A phenylalanine on one helix of the target, the probable bacterial GTP-binding protein EngB, stood out at this site, lying beside a tryptophan and a pair of glutamates. The binder was a 64-residue miniprotein with two helices.

Target sequence: MKITSAEFCKSAFESAHWPVDGRPEIAFLGRSNVGKSSLLNSLLHRKGLARTSNTPGRTQSISFFLINDSFYFVDLPGYGFAKVSKTMRSDWGKMAEDYLSQREQLALSIQLVDSRHKPSQLDLQLHEWLEFNQKAYLVVATKSDKLSSNELTKQMRVIDSVMPESRVISYSSQTGKGRDAVWSAIAKALS

Starting design: DEEDIEALKEALEERIRVLQGFLAEFMAEFNESKSEEEREELMEFIRRAIRRIKRAYRKLAALQ

Predicted complex (target, then binder):
Amino acid sequence: MKITSAEFCKSAFESAHWPVDGRPEIAFLGRSNVGKSSLLNSLLHRKGLARTSNTPGRTQSISFFLINDSFYFVDLPGYGFAKVSKTMRSDWGKMAEDYLSQREQLALSIQLVDSRHKPSQLDLQLHEWLEFNQKAYLVVATKSDKLSSNELTKQMRVIDSVMPESRVISYSSQTGKGRDAVWSAIAKALS
Amino acid sequence: DEEDIEALKEALEERIRVLQGFLAEFMAEFNESKSEEEREELMEFIRRAIRRIKRAYRKLAALQ
């Protein structure tokens, strides 16, 4: 896909802040430090457009980026924030869960896992939740450039075995490997 | 090799624990539900959870 524009649109702190223009949405999900911001910037060929969800001074929010004046990338916070405070975890988890369960405009959820590790309990819970609720989703294994070819093959086998309902795409924001495959899936979901 | 097989077994065991958690949640919601429509939906979720648990156990058994 040719990217003609990509802009931060808004941060949502509650459902009333979600865009009402009917444009389709591609959501990005993952634990803290999975490389979500790097992947978003790599997909868009941009520097610093998406920022780490742990940026100092920010409350937990859902960020909307308008792409080609036609669809949104949606950056959801990771469940890793849940360990900061029960109150903050409760509020933040509820809005993200409500978005995933209720948002009509959500065309595809992209679940990020770190290729260097076996999927965590949280990764597996999200995977099974997407499956039980019949959501359209794709799994992307990030940071694949950090592994040797043999290590990557072994790790992809583990991920495939416990996330069997989706193809898993390996991705490197450093090399751009996997970018075309992810964009192909996004374009299909938007069509 | 043996390390690769053990890693795969551990991952499958964790997936089974996750699926069992979903099953328990669906069963609790079924028992507390007052809506026939909600119970029918939850029963489908329960059936799918059981099927996925069985498949995961079969994968685990094949590694033994």

That phenylalanine, target F132, met binder L19, F22 and F26 from the first helix and R48, A49 and R52 from the second. Nearby, binder R15 formed a salt bridge with target E128. All structures and changes in binding were computed, and none was checked by experiment.

## Candidate 1

With F22Y in the first helix and F45I in the second, the binder was predicted to bind more weakly. Tyrosine kept the ring's packing against target Q125, E128, W129 and F132, reached V84 and hydrogen-bonded to the Q125 backbone. Position 45 stayed marginal, while binder R48 lost its packing against F132. These contacts did not clearly explain the decline.

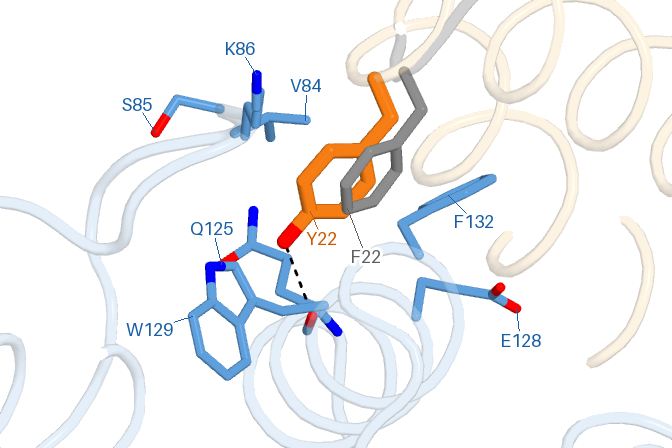
F22Y near target Q125, W129 and F132, with the old side chain gray, the new one orange and target residues blue. These views use one predicted model apiece and draw its polar contacts as dashes; the text goes by what most predictions agree on, which may be fewer bonds.

## Candidate 2

Pairing A11E with F22Y was predicted to weaken binding greatly. No reliable pose emerged, so the new contacts were unknown. A11 had grazed target V158 and V162, and a charged side chain may have fitted poorly beside those valines.

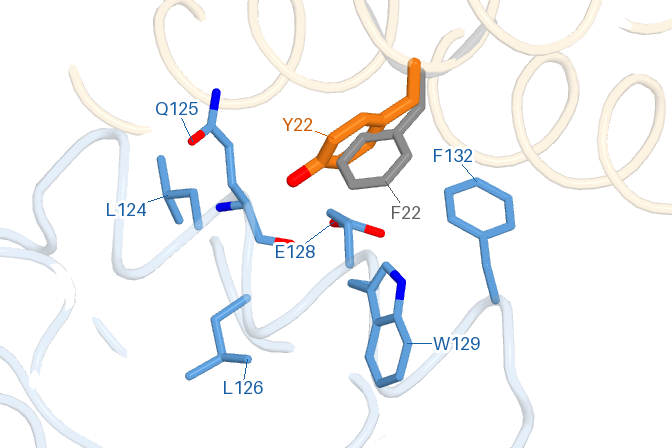
F22Y laid onto the earlier design's pose, beside target Q125, E128, W129 and F132.

## Candidate 3

F22E and F45S together were expected to reduce affinity sharply. This binder could not be placed with confidence either. Both mutations removed aromatic rings, and in the earlier pose the glutamate would have brought a negative charge close to target E128, a plausible source of repulsion.

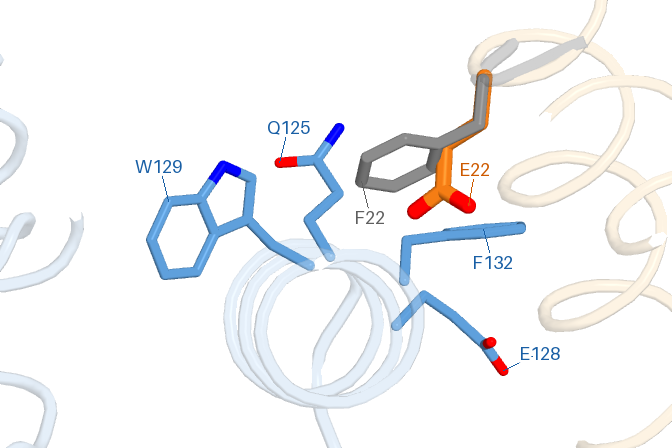
F22E superimposed on the earlier design's pose, with target Q125, E128, W129 and F132.

## Candidate 4

R48K and Y57Q, both in the second helix, left predicted binding essentially unchanged, and the starting design was retained. Lysine still lay against target F132 but lacked arginine's hydrogen bond to its backbone, suggesting that this bond was dispensable. Neither residue at position 57 made lasting contact with the target.

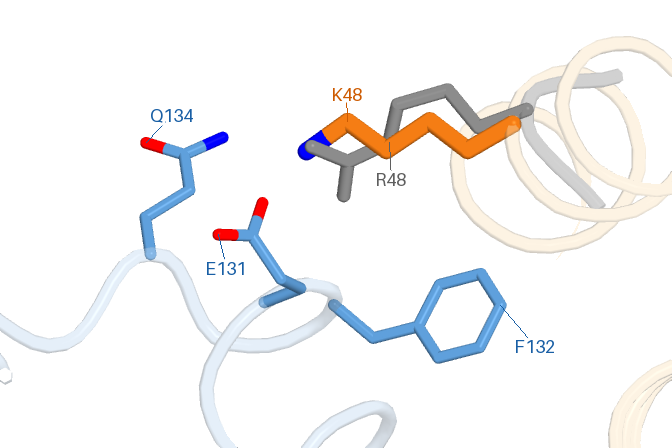
R48K beside target E131, F132 and Q134.

## Candidate 5

The first-helix mutations L12M and E14L were predicted to strengthen binding, making this the best design so far. E14 had rested against target L124, whereas leucine covered both L124 and Q121. Methionine only brushed target S161 and V162, where L12 had packed against the valine, and binder F45 settled onto target F132. A nonpolar partner for L124 seemed the likelier benefit, though the mutations were not tested separately.

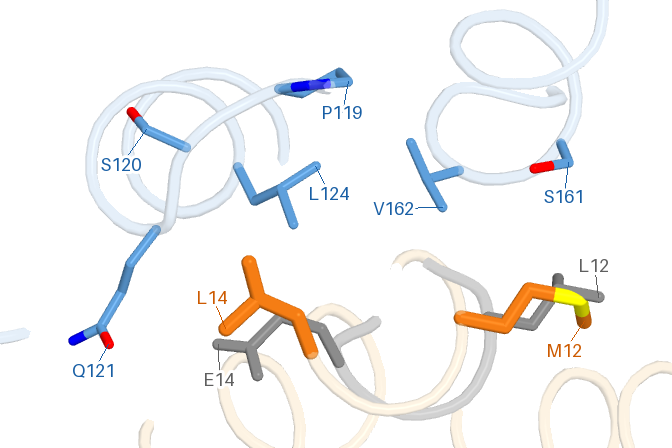
E14L and L12M with target Q121, L124, S161 and V162.

## Candidate 6

When R15N and F22M were added to candidate 5, the modelled interface deteriorated. The short, neutral asparagine still touched target V162 but gave up the hydrogen bond to its backbone and the salt bridge to E128. Methionine kept target E128 and F132 but missed Q125 and W129, so either mutation could have been responsible.

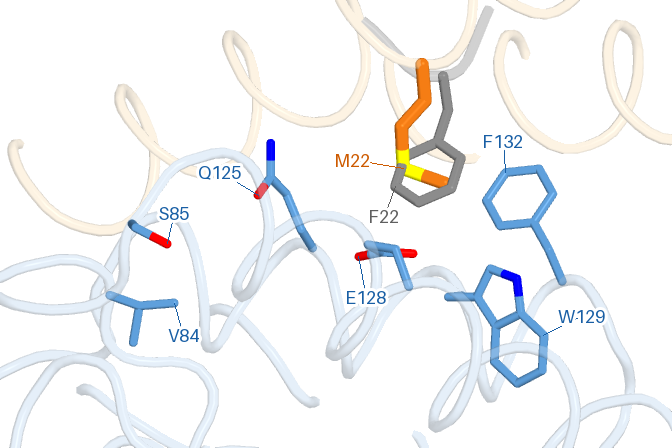
F22M among target Q125, E128, W129 and F132.

## Candidate 7

L14S with R55L was predicted to diminish binding. Serine scarcely reached target L124 and lost the leucine's packing against Q121. Binder R55 had only skimmed target E165, and its replacement found no steady partner, so the lost surface at position 14 seemed the more probable cause.

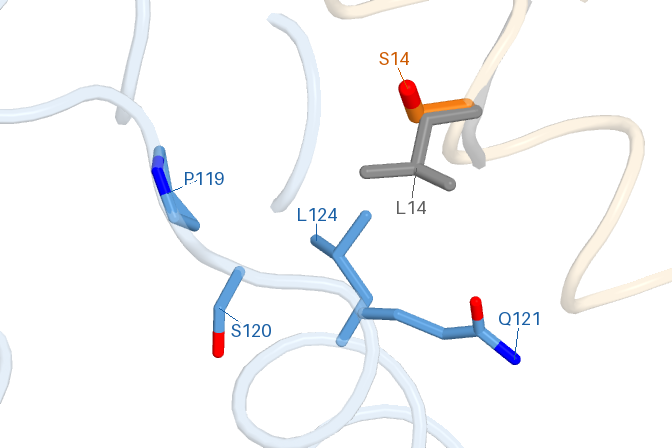
L14S next to target P119, S120, Q121 and L124.

## Candidate 8

The double histidine variant, F22H and R48H, was predicted to bind much more weakly. The smaller, more polar ring at position 22 retained only target F132. H48 also touched F132 but made no hydrogen bond to its backbone, and binder R52 lost its salt bridge to target E131. An aromatic ring alone was apparently not enough at position 22.

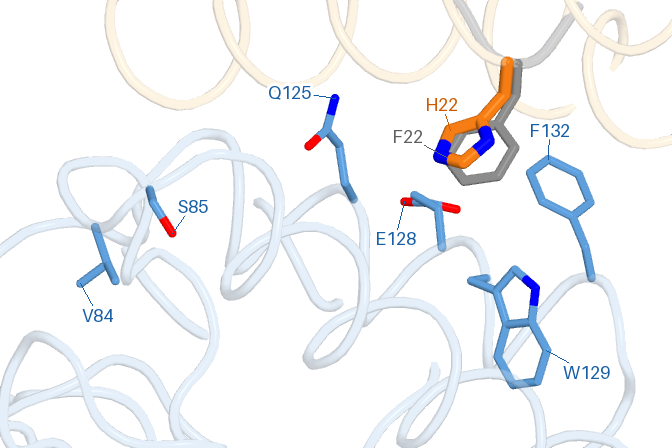
F22H with target Q125, E128, W129 and F132.

## Candidate 9

L14Q and L19N, exchanging leucines for amides, were expected to reduce affinity substantially. Binder Q14 hydrogen-bonded to the target Q121 backbone and N19 to target E128, but their respective packing against L124 and F132 disappeared. The binder shifted, and its D4 parted from target K154. The new hydrogen bonds probably could not repay the lost hydrophobic burial.

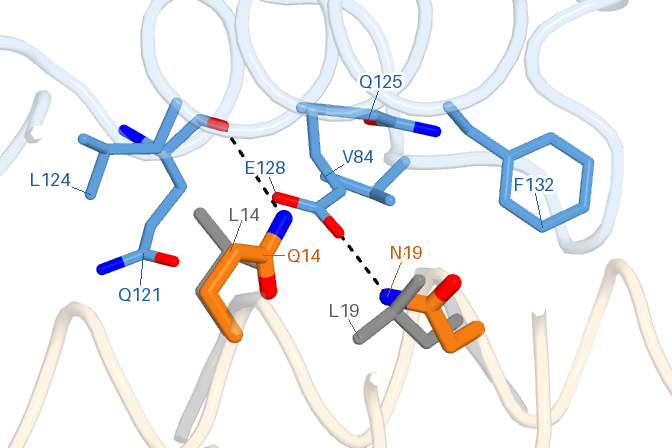
L14Q and L19N near target Q121, L124, E128 and F132, with the old binder laid onto the new pose.

## Candidate 10

Adding D4L and R52K to candidate 5 was predicted to boost binding, and this became the best design so far. Near the binder's N-terminus, leucine lay along target K154 and R157, whose long side chains offer nonpolar surface, while binder D1 took over the salt bridge to K154. K52 preserved arginine's salt bridges to target E128 and E131. Extra packing with charge pairing maintained may explain the gain, but neither mutation was isolated.

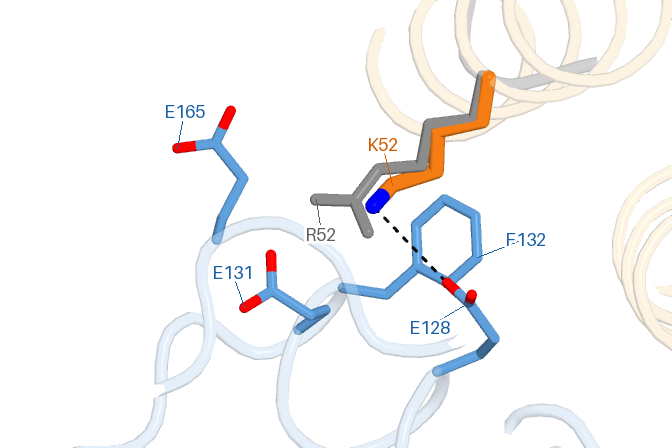
R52K beside target E128, E131 and F132.

## Candidate 11

With L19H and F26W introduced into candidate 10, the modelled interface deteriorated markedly. Histidine kept the leucine's neighbours, target E128 and F132, while tryptophan kept F132 but lost K86. Binder F22 also left target W129, and binder R48 traded its backbone hydrogen bonds for a salt bridge to target E131. Added polarity and bulk may have unsettled the cluster around F132.

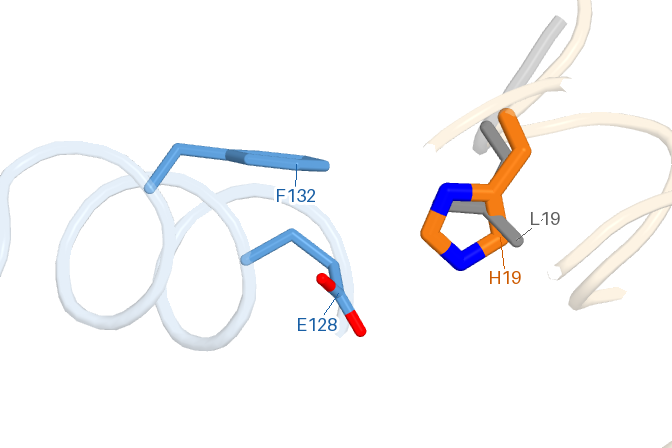
L19H with target E128 and F132.

## Candidate 12

The combination of R15K and F22D was predicted to weaken binding severely. Lysine preserved the salt bridge to target E128 and the hydrogen bond to the V162 backbone, though not the packing against V162 and P164. Aspartate held none of the phenylalanine's contacts, consistent with a small acid being ill suited to an aromatic patch beside E128.

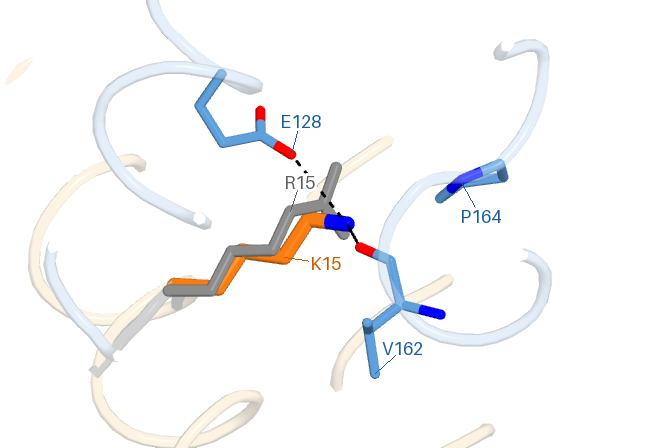
R15K near target E128, V162 and P164, with the old binder superimposed on the new pose.

## Candidate 13

L42V and F45P were predicted to diminish binding drastically. Both original residues had leaned on target K86, but the variant gave no trustworthy pose for comparison. Proline cannot donate a helical backbone hydrogen bond, so it may have distorted the binder's second helix.

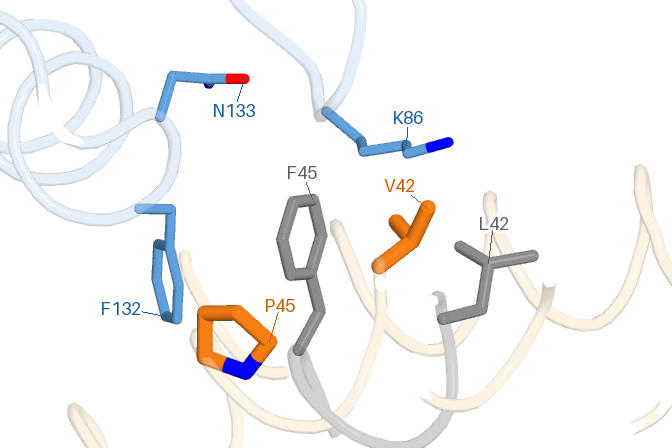
F45P and L42V laid onto the earlier design's pose, near target K86, F132 and N133.

## Candidate 14

A binder carrying F22Q and F45W was predicted to bind more weakly. Glutamine, like methionine earlier, touched target E128 and F132 but not Q125 or W129. Tryptophan met target F132 and N133 in place of K86, while binder L19 lost F132. The larger ring at position 45 apparently did not offset these losses.

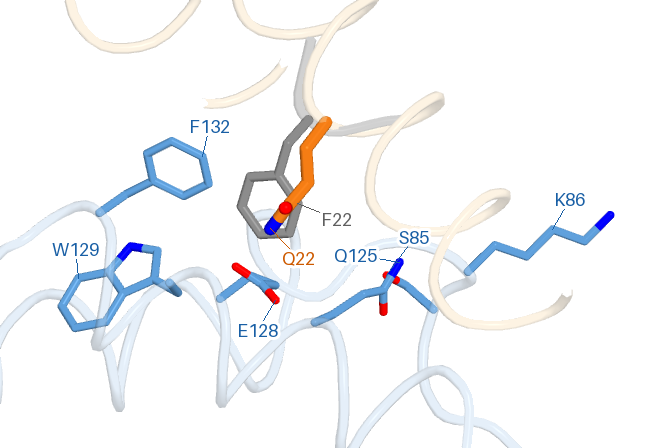
F22Q among target Q125, E128, W129 and F132.

## Candidate 15

L19Y and A49Y, placing a tyrosine on each helix, were expected to reduce affinity. Binder Y49 kept target F132 and added packing and a hydrogen bond with E128. However, binder Y19 lost F132, and binder F22 came away from both Q125 and F132, suggesting that the bulkier side chains crowded the existing cluster.

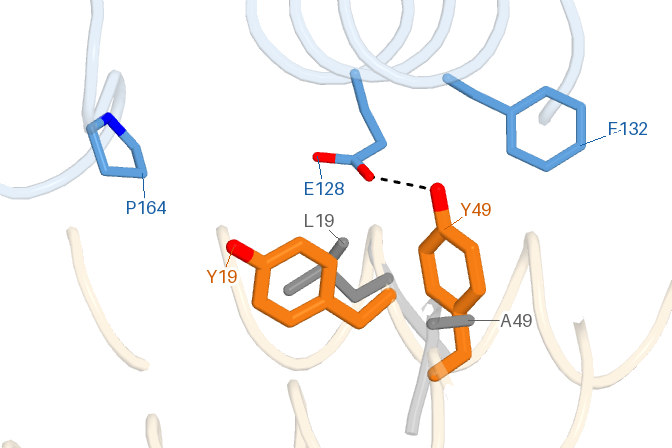
L19Y and A49Y with target E128, F132 and P164.

## The final design and what the target wants

The best design overall was candidate 10, which carried D4L, L12M, E14L and R52K.

Final sequence: DEELIEALKEAMELRIRVLQGFLAEFMAEFNESKSEEEREELMEFIRRAIRKIKRAYRKLAALQ

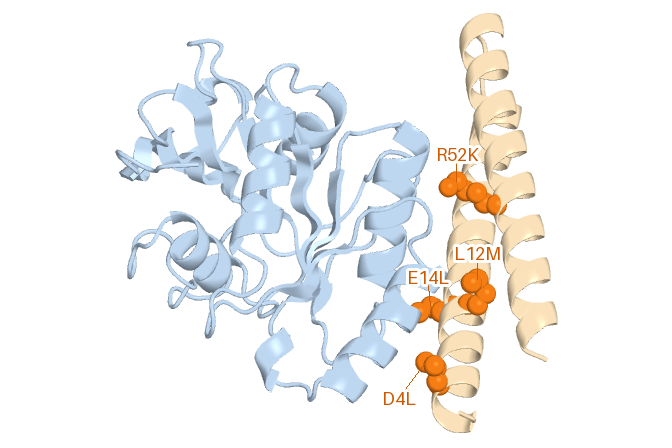
The whole final complex, with the target pale blue, the binder pale orange and side chains that differ from the start as orange spheres.

Because the mutations came in pairs, preferences at single positions remained inferences. The predictions favored a snug hydrophobic cluster around target F132, built from binder L19, F22, F26 and the small A49, with F22 extending to target Q125 and W129. Every candidate that replaced F22 or L19 fared worse. They also favored leucines at binder position 14, joining V18 against target Q121 and L124, and at position 4, against target K154 and R157.

Beside this packing, the favored designs met target E128 and E131 with positive charge, using arginine at binder position 15 for E128 and lysine or arginine at 52 for both. Position 48 appeared to tolerate lysine. The predictions argued against acids at binder positions 11 and 22, polar replacements for L14 or L19, extra bulk around target F132, and proline within the second helix. New hydrogen bonds did not make up for lost nonpolar packing in these models.